The target was a bacterial 4Fe-4S dicluster domain-containing protein.

Target sequence: MKGKIIINKDLCKGCGFCITACPRELIVFDRAVNAMAIHPAAQSDTGKCNGCGLCAIVCPDIAIEVWREAKQMHGSTGSPSRAKSRGNYGTKKS

Starting nanobody sequence: QVQLVESVGGLVQPGDSLRLSCAASGPNFDYRNYAWFRQVPGKEREFVSHIDFVDKLTYADSVEGRFTISRDSAKRTVYLQMNTLAPEDTAAYYCAALRGHLRNPRDPNEYASWGQGTLVTVSS

Co-folded model of the target and the binder:
């Protein structure tokens, strides 16, 4: 399964929990500081994210969006959809 | 996960210099915190030096001015240059690493990865 994350560096306060949580070691501290003079979490160039969402679960700043390729739910015009969390979501809408 | 391998240590005379190296495998070499610790038989591991991911250096008082920690990204290696060695520097030296948040660089329980250790003996 393919996924990606987006880290909002302006919200990150540098706790490092996501770095430890990533089983594929895809998250590091940015060497540059954000506006709070903190080294935020950043994605490294070393591996491929599977969208597991463990990093977002542990982030106290709610700074991490998780995206993963979802299966097609509609007919011929469907596209991969995205999820903002780890885990699955159903085909049902409310 | 990082694997750490120290160089062979040695037997030296007082006043000599010795350089230890620690080869670090695995991804994200430039983004880890690295430390050296040492241990005399019958005692707990003692902090020696630390280099963080932005090259901030910390030393134990007993070695400051004599020892220098550094790293070489091209060789993926961390070094400990030990100058003006004395018999009290005799110990097994250990390289350590952590890739997450580090609260106290002097606390060995903070580090997730350790080398096998290498013996340095300074004759008396």
């Amino acid at each position: 399964m393919k996924g990606k994350i987006i880290i909002n560096k302006d919200l990150c306060k540098g706790c490092g929990f996501c770095i430890t949580a990533c089983p594929r070691e895809l998250i590091v501290f940015d060497r540059a500081v954000n506006a709070m003079a903190i080294h935020p979490a950043a994605q490294s160039d070393t591996g491929k994210c599977n969208g597991c969402g463990l990093c977002a679960i542990v982030c106290p700043d709610i700074a991490i969006e998780v995206w993963r390729e979802a299966k097609q739910m509609h007919g011929s015009t469907g596209s991969p959809s995205r999820a903002k969390s780890r885990g699955n979501y159903g085909t049902k809408k409310s | 996960q990082v694997q750490l391998v120290e160089s062979v240590g040695g037997l030296v005379q007082p006043g000599d210099s010795l350089r230890l190296s620690c080869a670090a495998s695995g991804p994200n070499f430039d983004y880890r915190n690295y430390a050296w610790f040492r241990q005399v038989p019958g005692k707990e591991r003692e902090f020696v030096s630390h280099i963080d991911f932005v090259d901030k250096l910390t030393y134990a008082d007993s070695v400051e001015g004599r020892f220098t920690i550094s790293r070489d990204s091209a060789k993926r290696t961390v070094y400990l240059q030990m100058n003006t060695l004395a018999p009290e520097d005799t110990a097994a030296y250990y390289c350590a690493a952590l890739r997450g948040h580090l609260r106290n660089p002097r606390d060995p329980n903070e580090y997730a990865s350790w080398g096998q250790g290498t013996l340095v003996t300074v004759s008396s």

All structures and binding effects described here were predicted by computation, and none was measured experimentally.

## Mutant 1

The starting design, which served as the initial baseline, received p.Arg32Tyr + p.Asp52Ser + p.Leu98Asn. Binder Arg32 in CDR1 had grazed target Glu25, while Asp52 in CDR2 and Leu98 in CDR3 had no persistent contacts. The mutations were predicted to impair binding severely and were discarded. The mutant could not be placed reliably on the target, and the sparse original contacts did not explain the loss.

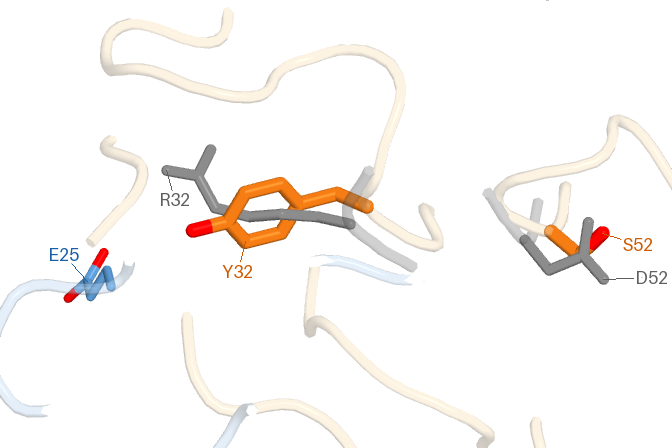
Binder p.Arg32Tyr + p.Asp52Ser with target Glu25, showing old side chains in gray, new ones in orange and target residues in blue. These views use one predicted model apiece and draw its polar contacts as dashes; the discussion ignores those that don't recur across predictions.

## Mutant 2

In p.Asp30Leu + p.Arg99Gly + p.Gly100Ala, the best-connected residue replaced was CDR3 Arg99, which had packed against target Ile19 and Glu25, hydrogen-bonding to the former's backbone and forming a salt bridge with the latter. Binder Asp30 had made a backbone hydrogen bond to target Arg31, and binder Gly100 only marginal contacts. As a result of these mutations, predicted affinity fell, and the baseline was retained. No dependable binding mode emerged, although removal of the Arg99 side chain was a plausible cause.

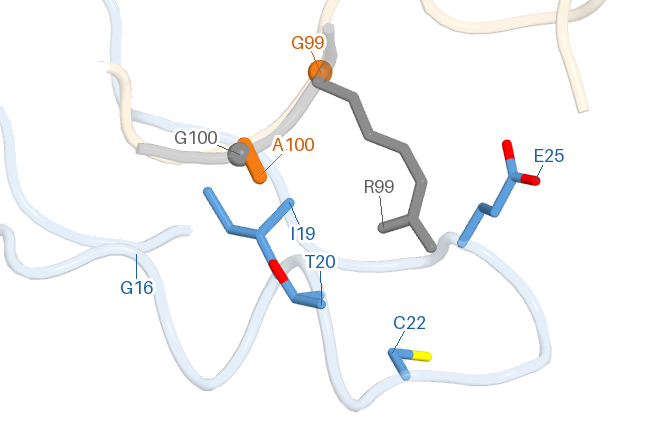
Binder p.Arg99Gly + p.Gly100Ala with target Ile19, Thr20 and Glu25.

## Mutant 3

The set p.Phe53Trp + p.Val54Leu + p.His101Arg altered CDR2 and CDR3. Binder Phe53 had rested against target Phe29 and His39, with a backbone hydrogen bond to Arg31. Binder Val54 had brushed target Arg31 and His39, and binder His101 had contacted target Cys15. Modelled binding became stronger, and this mutant became the baseline. Trp53 kept the earlier contacts and added packing against target Asp30 and Arg31, whereas Leu54 and Arg101 had the same partners as their predecessors. The larger indole ring probably covered more surface, but its contribution was not isolated.

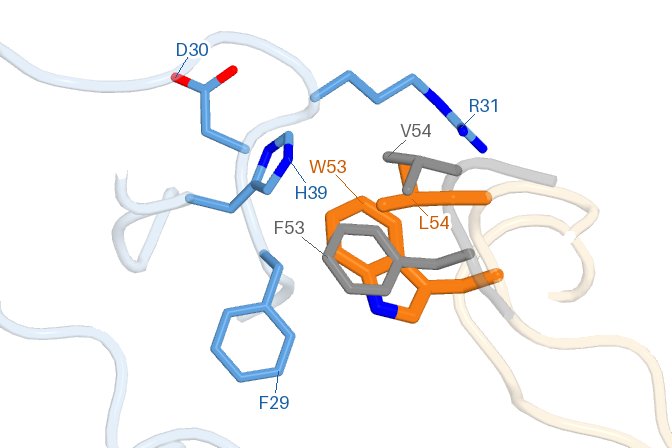
Binder p.Phe53Trp + p.Val54Leu with target Phe29, Asp30, Arg31 and His39.

## Mutant 4

The combination p.Asp30Met + p.Tyr31Asp + p.Trp53Met replaced binder residues surrounding target Arg31. Asp30 had supplied a backbone hydrogen bond, Tyr31 had also lain against target Val28, and Trp53 had spanned target Phe29 to Arg31 and His39. Predicted target engagement was greatly reduced relative to the baseline, which was kept. No reliable complex was obtained. Losing both aromatic rings while placing a charge beside a valine may have disrupted nonpolar packing.

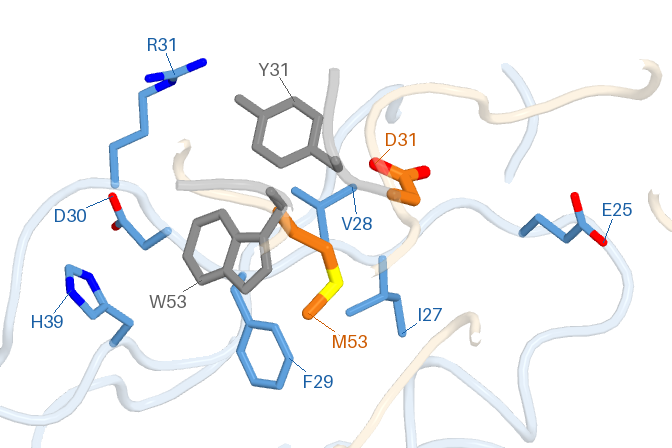
Binder p.Tyr31Asp + p.Trp53Met with target Val28, Phe29, Arg31 and His39.

## Mutant 5

Before p.Asn28Glu + p.Arg32Phe + p.Leu54Pro, CDR1 Asn28 had packed against target Val28 and hydrogen-bonded to Ser44 and the Glu25 backbone. Binder Arg32 formed a salt bridge with target Glu25 in this baseline, and binder Leu54 made only glancing contacts. The mutations were predicted to weaken binding sharply and were dropped. The bound orientation was uncertain, but glutamate lacks asparagine's side-chain hydrogen-bond donor and phenylalanine cannot form a salt bridge, so these polar links probably suffered.

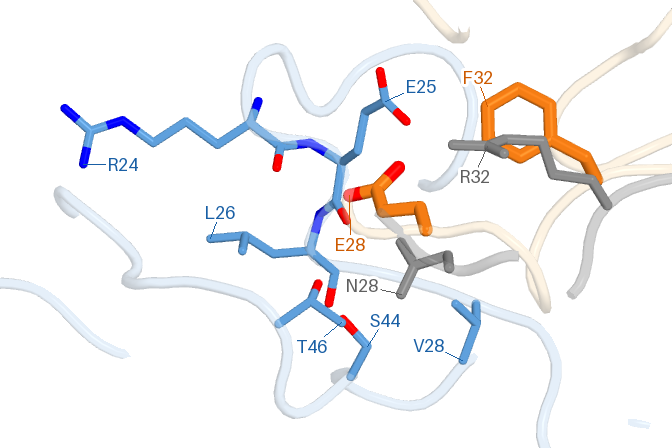
Binder p.Asn28Glu + p.Arg32Phe, superimposed on the baseline pose, with target Glu25, Val28 and Ser44.

## Mutant 6

The mutations p.Pro27Ser + p.Leu54Tyr + p.Arg101Asn affected every CDR. Binder Pro27 had leaned on target Glu25 and binder Arg101 on target Cys15, while Leu54 sat at the fringe of the interface. As a result of the changes, much of the predicted affinity was lost, and the baseline stood. New contacts could not be assigned with confidence. A more flexible CDR1, crowding at position 54 or shorter reach at position 101 could each have contributed.

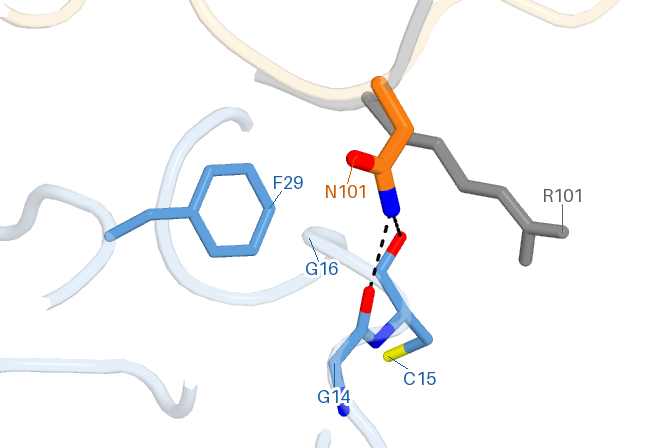
Binder p.Arg101Asn with target Gly14, Cys15, Gly16 and Phe29.

## Mutant 7

The set p.Asp30Thr + p.Leu54Tyr + p.Arg101Ile again replaced the peripheral Leu54 and the arginine facing target Cys15, together with binder Asp30, which had a backbone hydrogen bond to target Arg31. Here, computed binding became far weaker, and the mutant was set aside. It adopted no well-defined position on the target. The parallel with mutant 6 suggested that introducing Tyr54 or removing Arg101 was costly, without distinguishing between them.

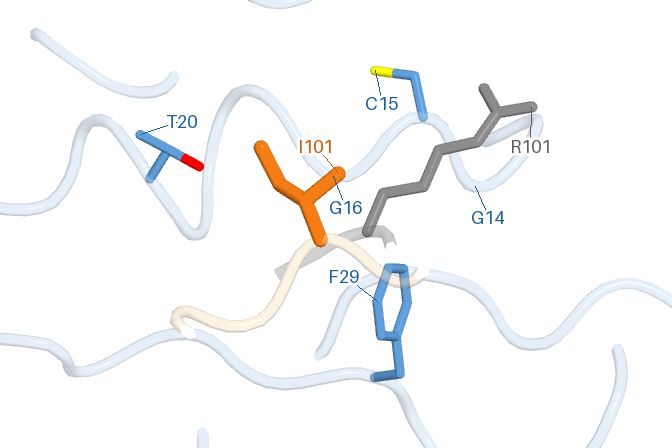
Binder p.Arg101Ile with target Gly14, Cys15, Thr20 and Phe29.

## Mutant 8

In p.Asn28Thr + p.Tyr31Asn + p.Arg99Ile, both original CDR1 residues had contacted target Val28. Binder Arg99 had packed against target Thr20 and Glu25 and hydrogen-bonded to the backbone of Ile19, Thr20 and Cys22. Predicted engagement was reduced, leaving the baseline unchanged. All the new side chains reached target Val28, and Ile99 also met target Ile19. However, the hydrogen bonds from binder positions 28, 30 and 99 disappeared, as did Pro27 packing. A new contact between binder Arg101 and target Phe29 apparently did not compensate.

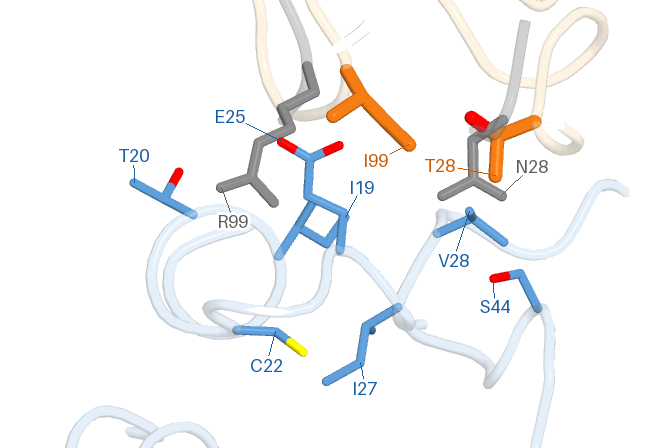
Binder p.Asn28Thr + p.Arg99Ile with target Ile19, Glu25, Val28 and Ser44.

## Mutant 9

The combination p.Tyr31Arg + p.Arg32Tyr + p.Arg99Ser replaced the tyrosine lying on target Val28 and Arg31 and both arginines contacting target Glu25. It was predicted to impair binding and was not adopted. Binder Arg31 preserved the packing and hydrogen-bonded to the target Phe29 backbone, but lay near the target's own positively charged Arg31. Tyr32 exchanged the salt bridge for a hydrogen bond, and Ser99 scarcely reached target Ile19. Binder Asp30 and Trp53 also lost their backbone hydrogen bonds. Charge repulsion and diminished CDR3 contact were both plausible causes.

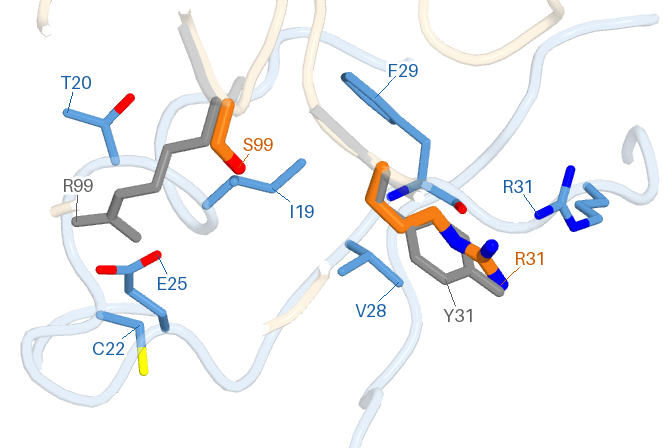
Binder p.Tyr31Arg + p.Arg99Ser with target Ile19, Val28, Phe29 and Arg31.

## Mutant 10

The mutations p.Asn28Asp + p.Tyr31Asn + p.Arg101Lys changed the amide bonded to target Glu25 and Ser44, the ring over target Val28 and Arg31, and the arginine beside target Cys15. Predicted affinity fell steeply as a result, and the baseline was kept. No trustworthy bound structure was available. Although similar to asparagine in shape, Asp28 would have removed a hydrogen-bond donor and brought negative charge near target Glu25, which may have contributed.

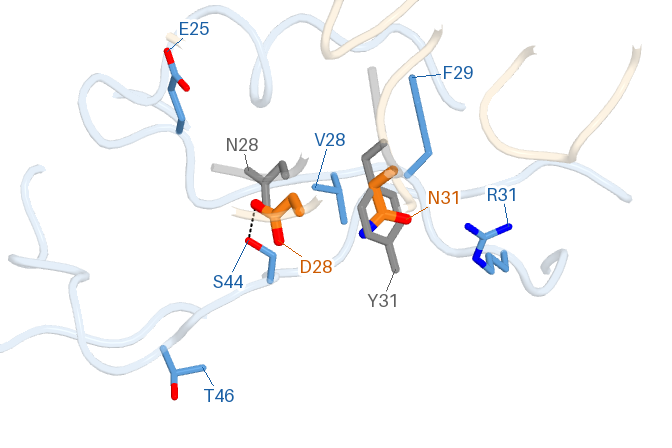
Binder p.Asn28Asp + p.Tyr31Asn with target Glu25, Val28, Arg31 and Ser44.

## Mutant 11

The set p.Arg32Lys + p.Leu54Ile + p.Arg99Leu replaced the salt-bridge partner of target Glu25, the lightly engaged CDR2 leucine, and the arginine bonded to the target backbone around Ile19. In this case, modelled binding improved, and the mutant became the baseline. Lys32 retained the salt bridge, Ile54 only skimmed target Arg31, and Leu99 packed against target Ile19 and Glu25. Binder Arg101 gained contact with target Phe29, while binder Pro27 lost its packing. Leucine's nonpolar fit may have offset the lost hydrogen bonds, although the mutations were not tested separately.

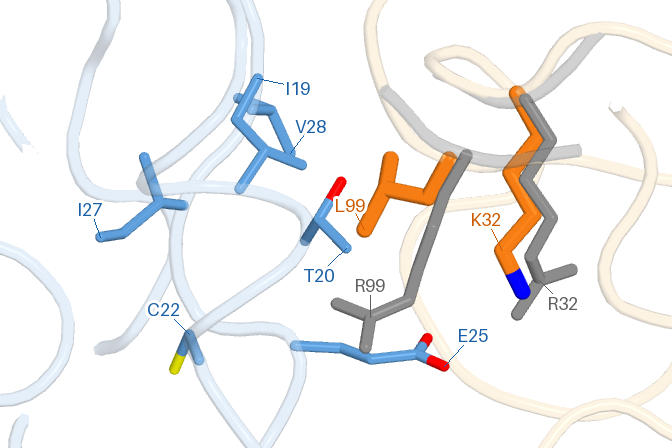
Binder p.Arg32Lys + p.Arg99Leu with target Ile19, Thr20, Cys22 and Glu25.

## Mutant 12

Before p.Tyr31Phe + p.Leu99Phe + p.Arg101Leu, the original residues had packed against target Val28 and Arg31, Ile19 and Glu25, and Cys15 and Phe29, respectively. Predicted engagement was lower than for the baseline, which remained in place. All those contacts persisted, Phe99 additionally reached target Val28, and binder Pro27 returned to target Glu25. The contacts therefore did not explain the decline.

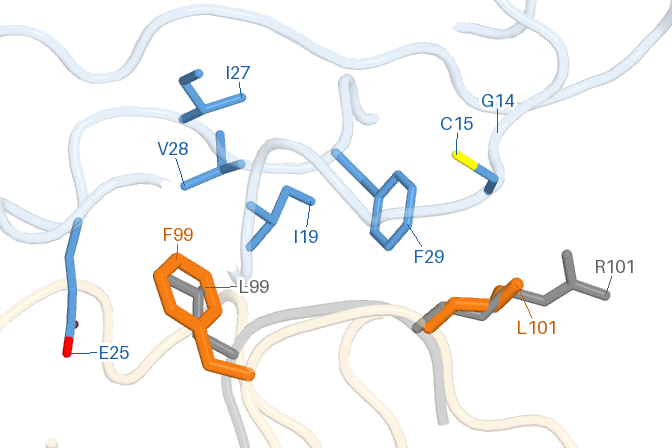
Binder p.Leu99Phe + p.Arg101Leu with target Cys15, Ile19, Val28 and Phe29.

## Mutant 13

In p.Lys32Tyr + p.Lys56Thr + p.Leu99Arg, binder Lys32 had paired with target Glu25, CDR2 Lys56 had lacked a stable partner, and Leu99 had rested on target Ile19 and Glu25. The mutations were predicted to impair binding greatly and were rejected. Arg99 kept the packing, hydrogen-bonded to the target Ile19 backbone and formed a salt bridge with Glu25. Tyr32 offered that glutamate only a hydrogen bond, Thr56 remained unengaged, and binder Asn28 lost its bond to target Ser44. A charge pair from position 99 seemingly could not make up for weaker CDR1 anchoring.

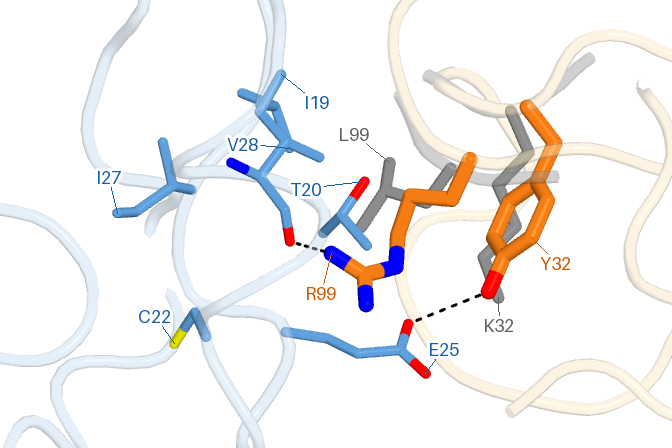
Binder p.Lys32Tyr + p.Leu99Arg with target Ile19, Thr20 and Glu25.

## Mutant 14

The combination p.Tyr31Ala + p.Ile54Leu + p.Lys56Thr replaced the ring contacting target Val28 and Arg31, an isoleucine grazing that same arginine, and the unengaged lysine. As a result, predicted affinity rose, and the mutant became the baseline. Ala31 still touched target Val28, Leu54 now packed against target His39, and binder Pro27 reached target Thr46. Thr56 made no lasting contact. Because Leu54 had been peripheral in earlier designs containing Tyr31, the smaller alanine may have let the loops settle differently, although this effect was not isolated.

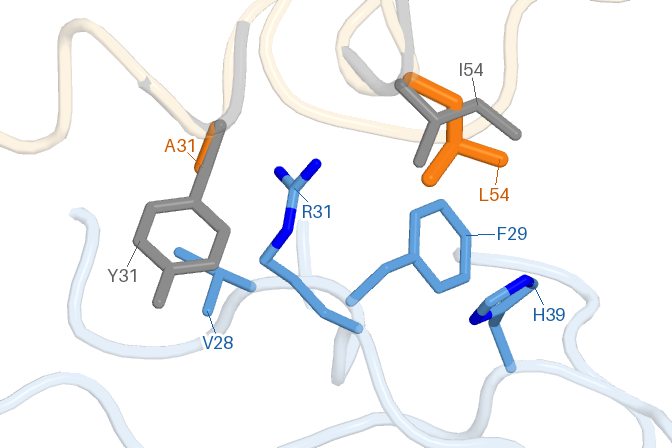
Binder p.Tyr31Ala + p.Ile54Leu with target Val28, Phe29, Arg31 and His39.

## Mutant 15

The mutations p.Gly100Ser + p.Arg101Tyr + p.Arg103Leu were confined to CDR3. Gly100 had lightly touched target Ile19 and Phe29, and Arg103 had brushed target Phe17. Binder Arg101 had packed against target Cys15 and Phe29 and hydrogen-bonded to the Gly14 backbone. With these changes, computed binding worsened, and the baseline was retained. Ser100 gained hydrogen bonds to target Thr20 and the Gly16 backbone, but Tyr101 kept only target Phe29, and Leu103 had no consistent contact. The lost arginine interactions probably outweighed the new bonds.

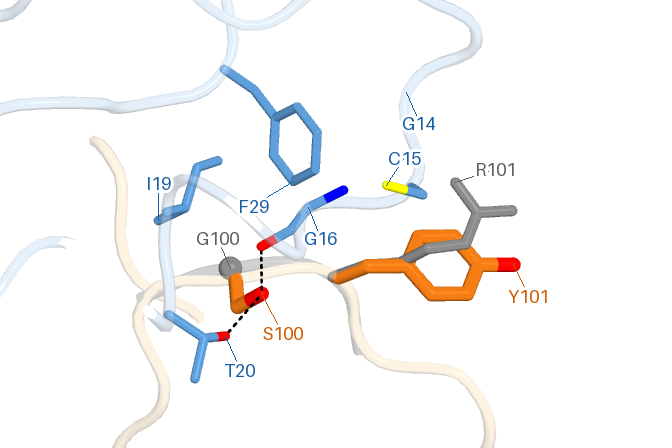
Binder p.Gly100Ser + p.Arg101Tyr with target Gly14, Cys15, Gly16, Thr20 and Phe29.

## Mutant 16

The set p.Leu54Tyr + p.Leu99Thr + p.Gly100Tyr replaced the leucine on target His39, the leucine on target Ile19 and Glu25, and the glycine near target Ile19 and Phe29. Predicted engagement was far below that of the baseline, and the mutations were discarded. No convincing binding geometry was found. The bulky tyrosines may have crowded the interface, while threonine offered less nonpolar surface.

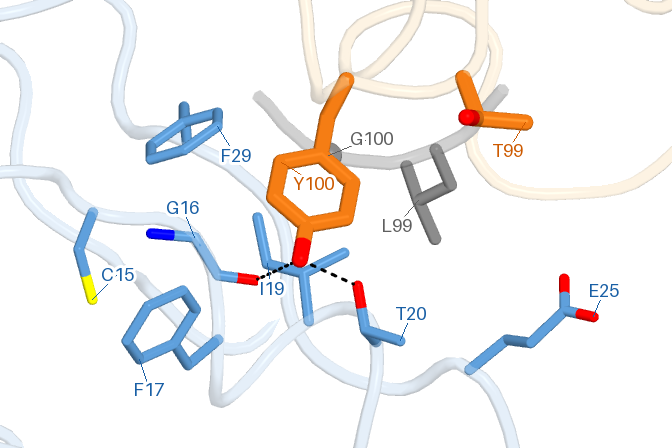
Binder p.Leu99Thr + p.Gly100Tyr with target Ile19, Thr20, Glu25 and Phe29.

## Final design and target preferences

Mutant 14 was the best design overall, differing from the start by p.Tyr31Ala + p.Arg32Lys + p.Phe53Trp + p.Val54Leu + p.Lys56Thr + p.Arg99Leu + p.His101Arg. Its predicted binding was far better than that of the starting design, and its interface was modelled with moderate confidence.

Final sequence: QVQLVESVGGLVQPGDSLRLSCAASGPNFDAKNYAWFRQVPGKEREFVSHIDWLDTLTYADSVEGRFTISRDSAKRTVYLQMNTLAPEDTAAYYCAALLGRLRNPRDPNEYASWGQGTLVTVSS

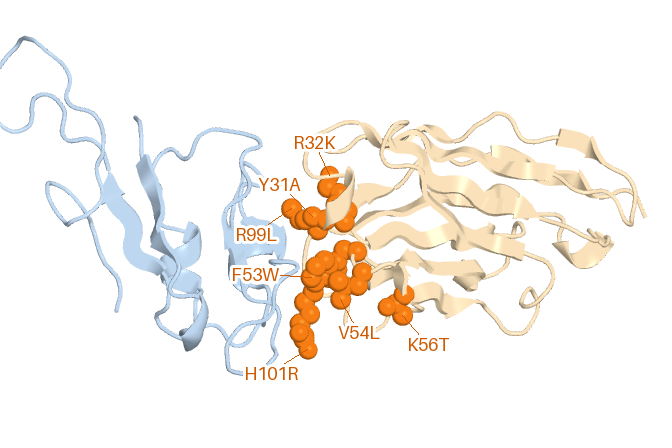
The final complex, with the target in pale blue, the binder in pale orange and side chains differing from the start as orange spheres.

Because mutations were always combined, preferences at individual positions remained inferences. In CDR1, the predictions favored a neutral amide, Asn28, for hydrogen bonds to target Ser44 and the Glu25 backbone, and a positive charge, Lys32, opposite that glutamate. Pro27 and the small Ala31 supplied packing against target Thr46 and Val28. In CDR2, they favored a broad aromatic ring, Trp53, across target Phe29 to Arg31, with aliphatic Leu54 against target His39. In CDR3, they favored nonpolar Leu99 against target Ile19, glycine at position 100, and the long Arg101 reaching target Gly14, Cys15 and Phe29.

The predictions disfavored combinations containing acidic residues at binder position 28, charged residues or asparagine at 31, aromatic rings at 32 or 54, small residues at 99, or any replacement of Gly100 or Arg101.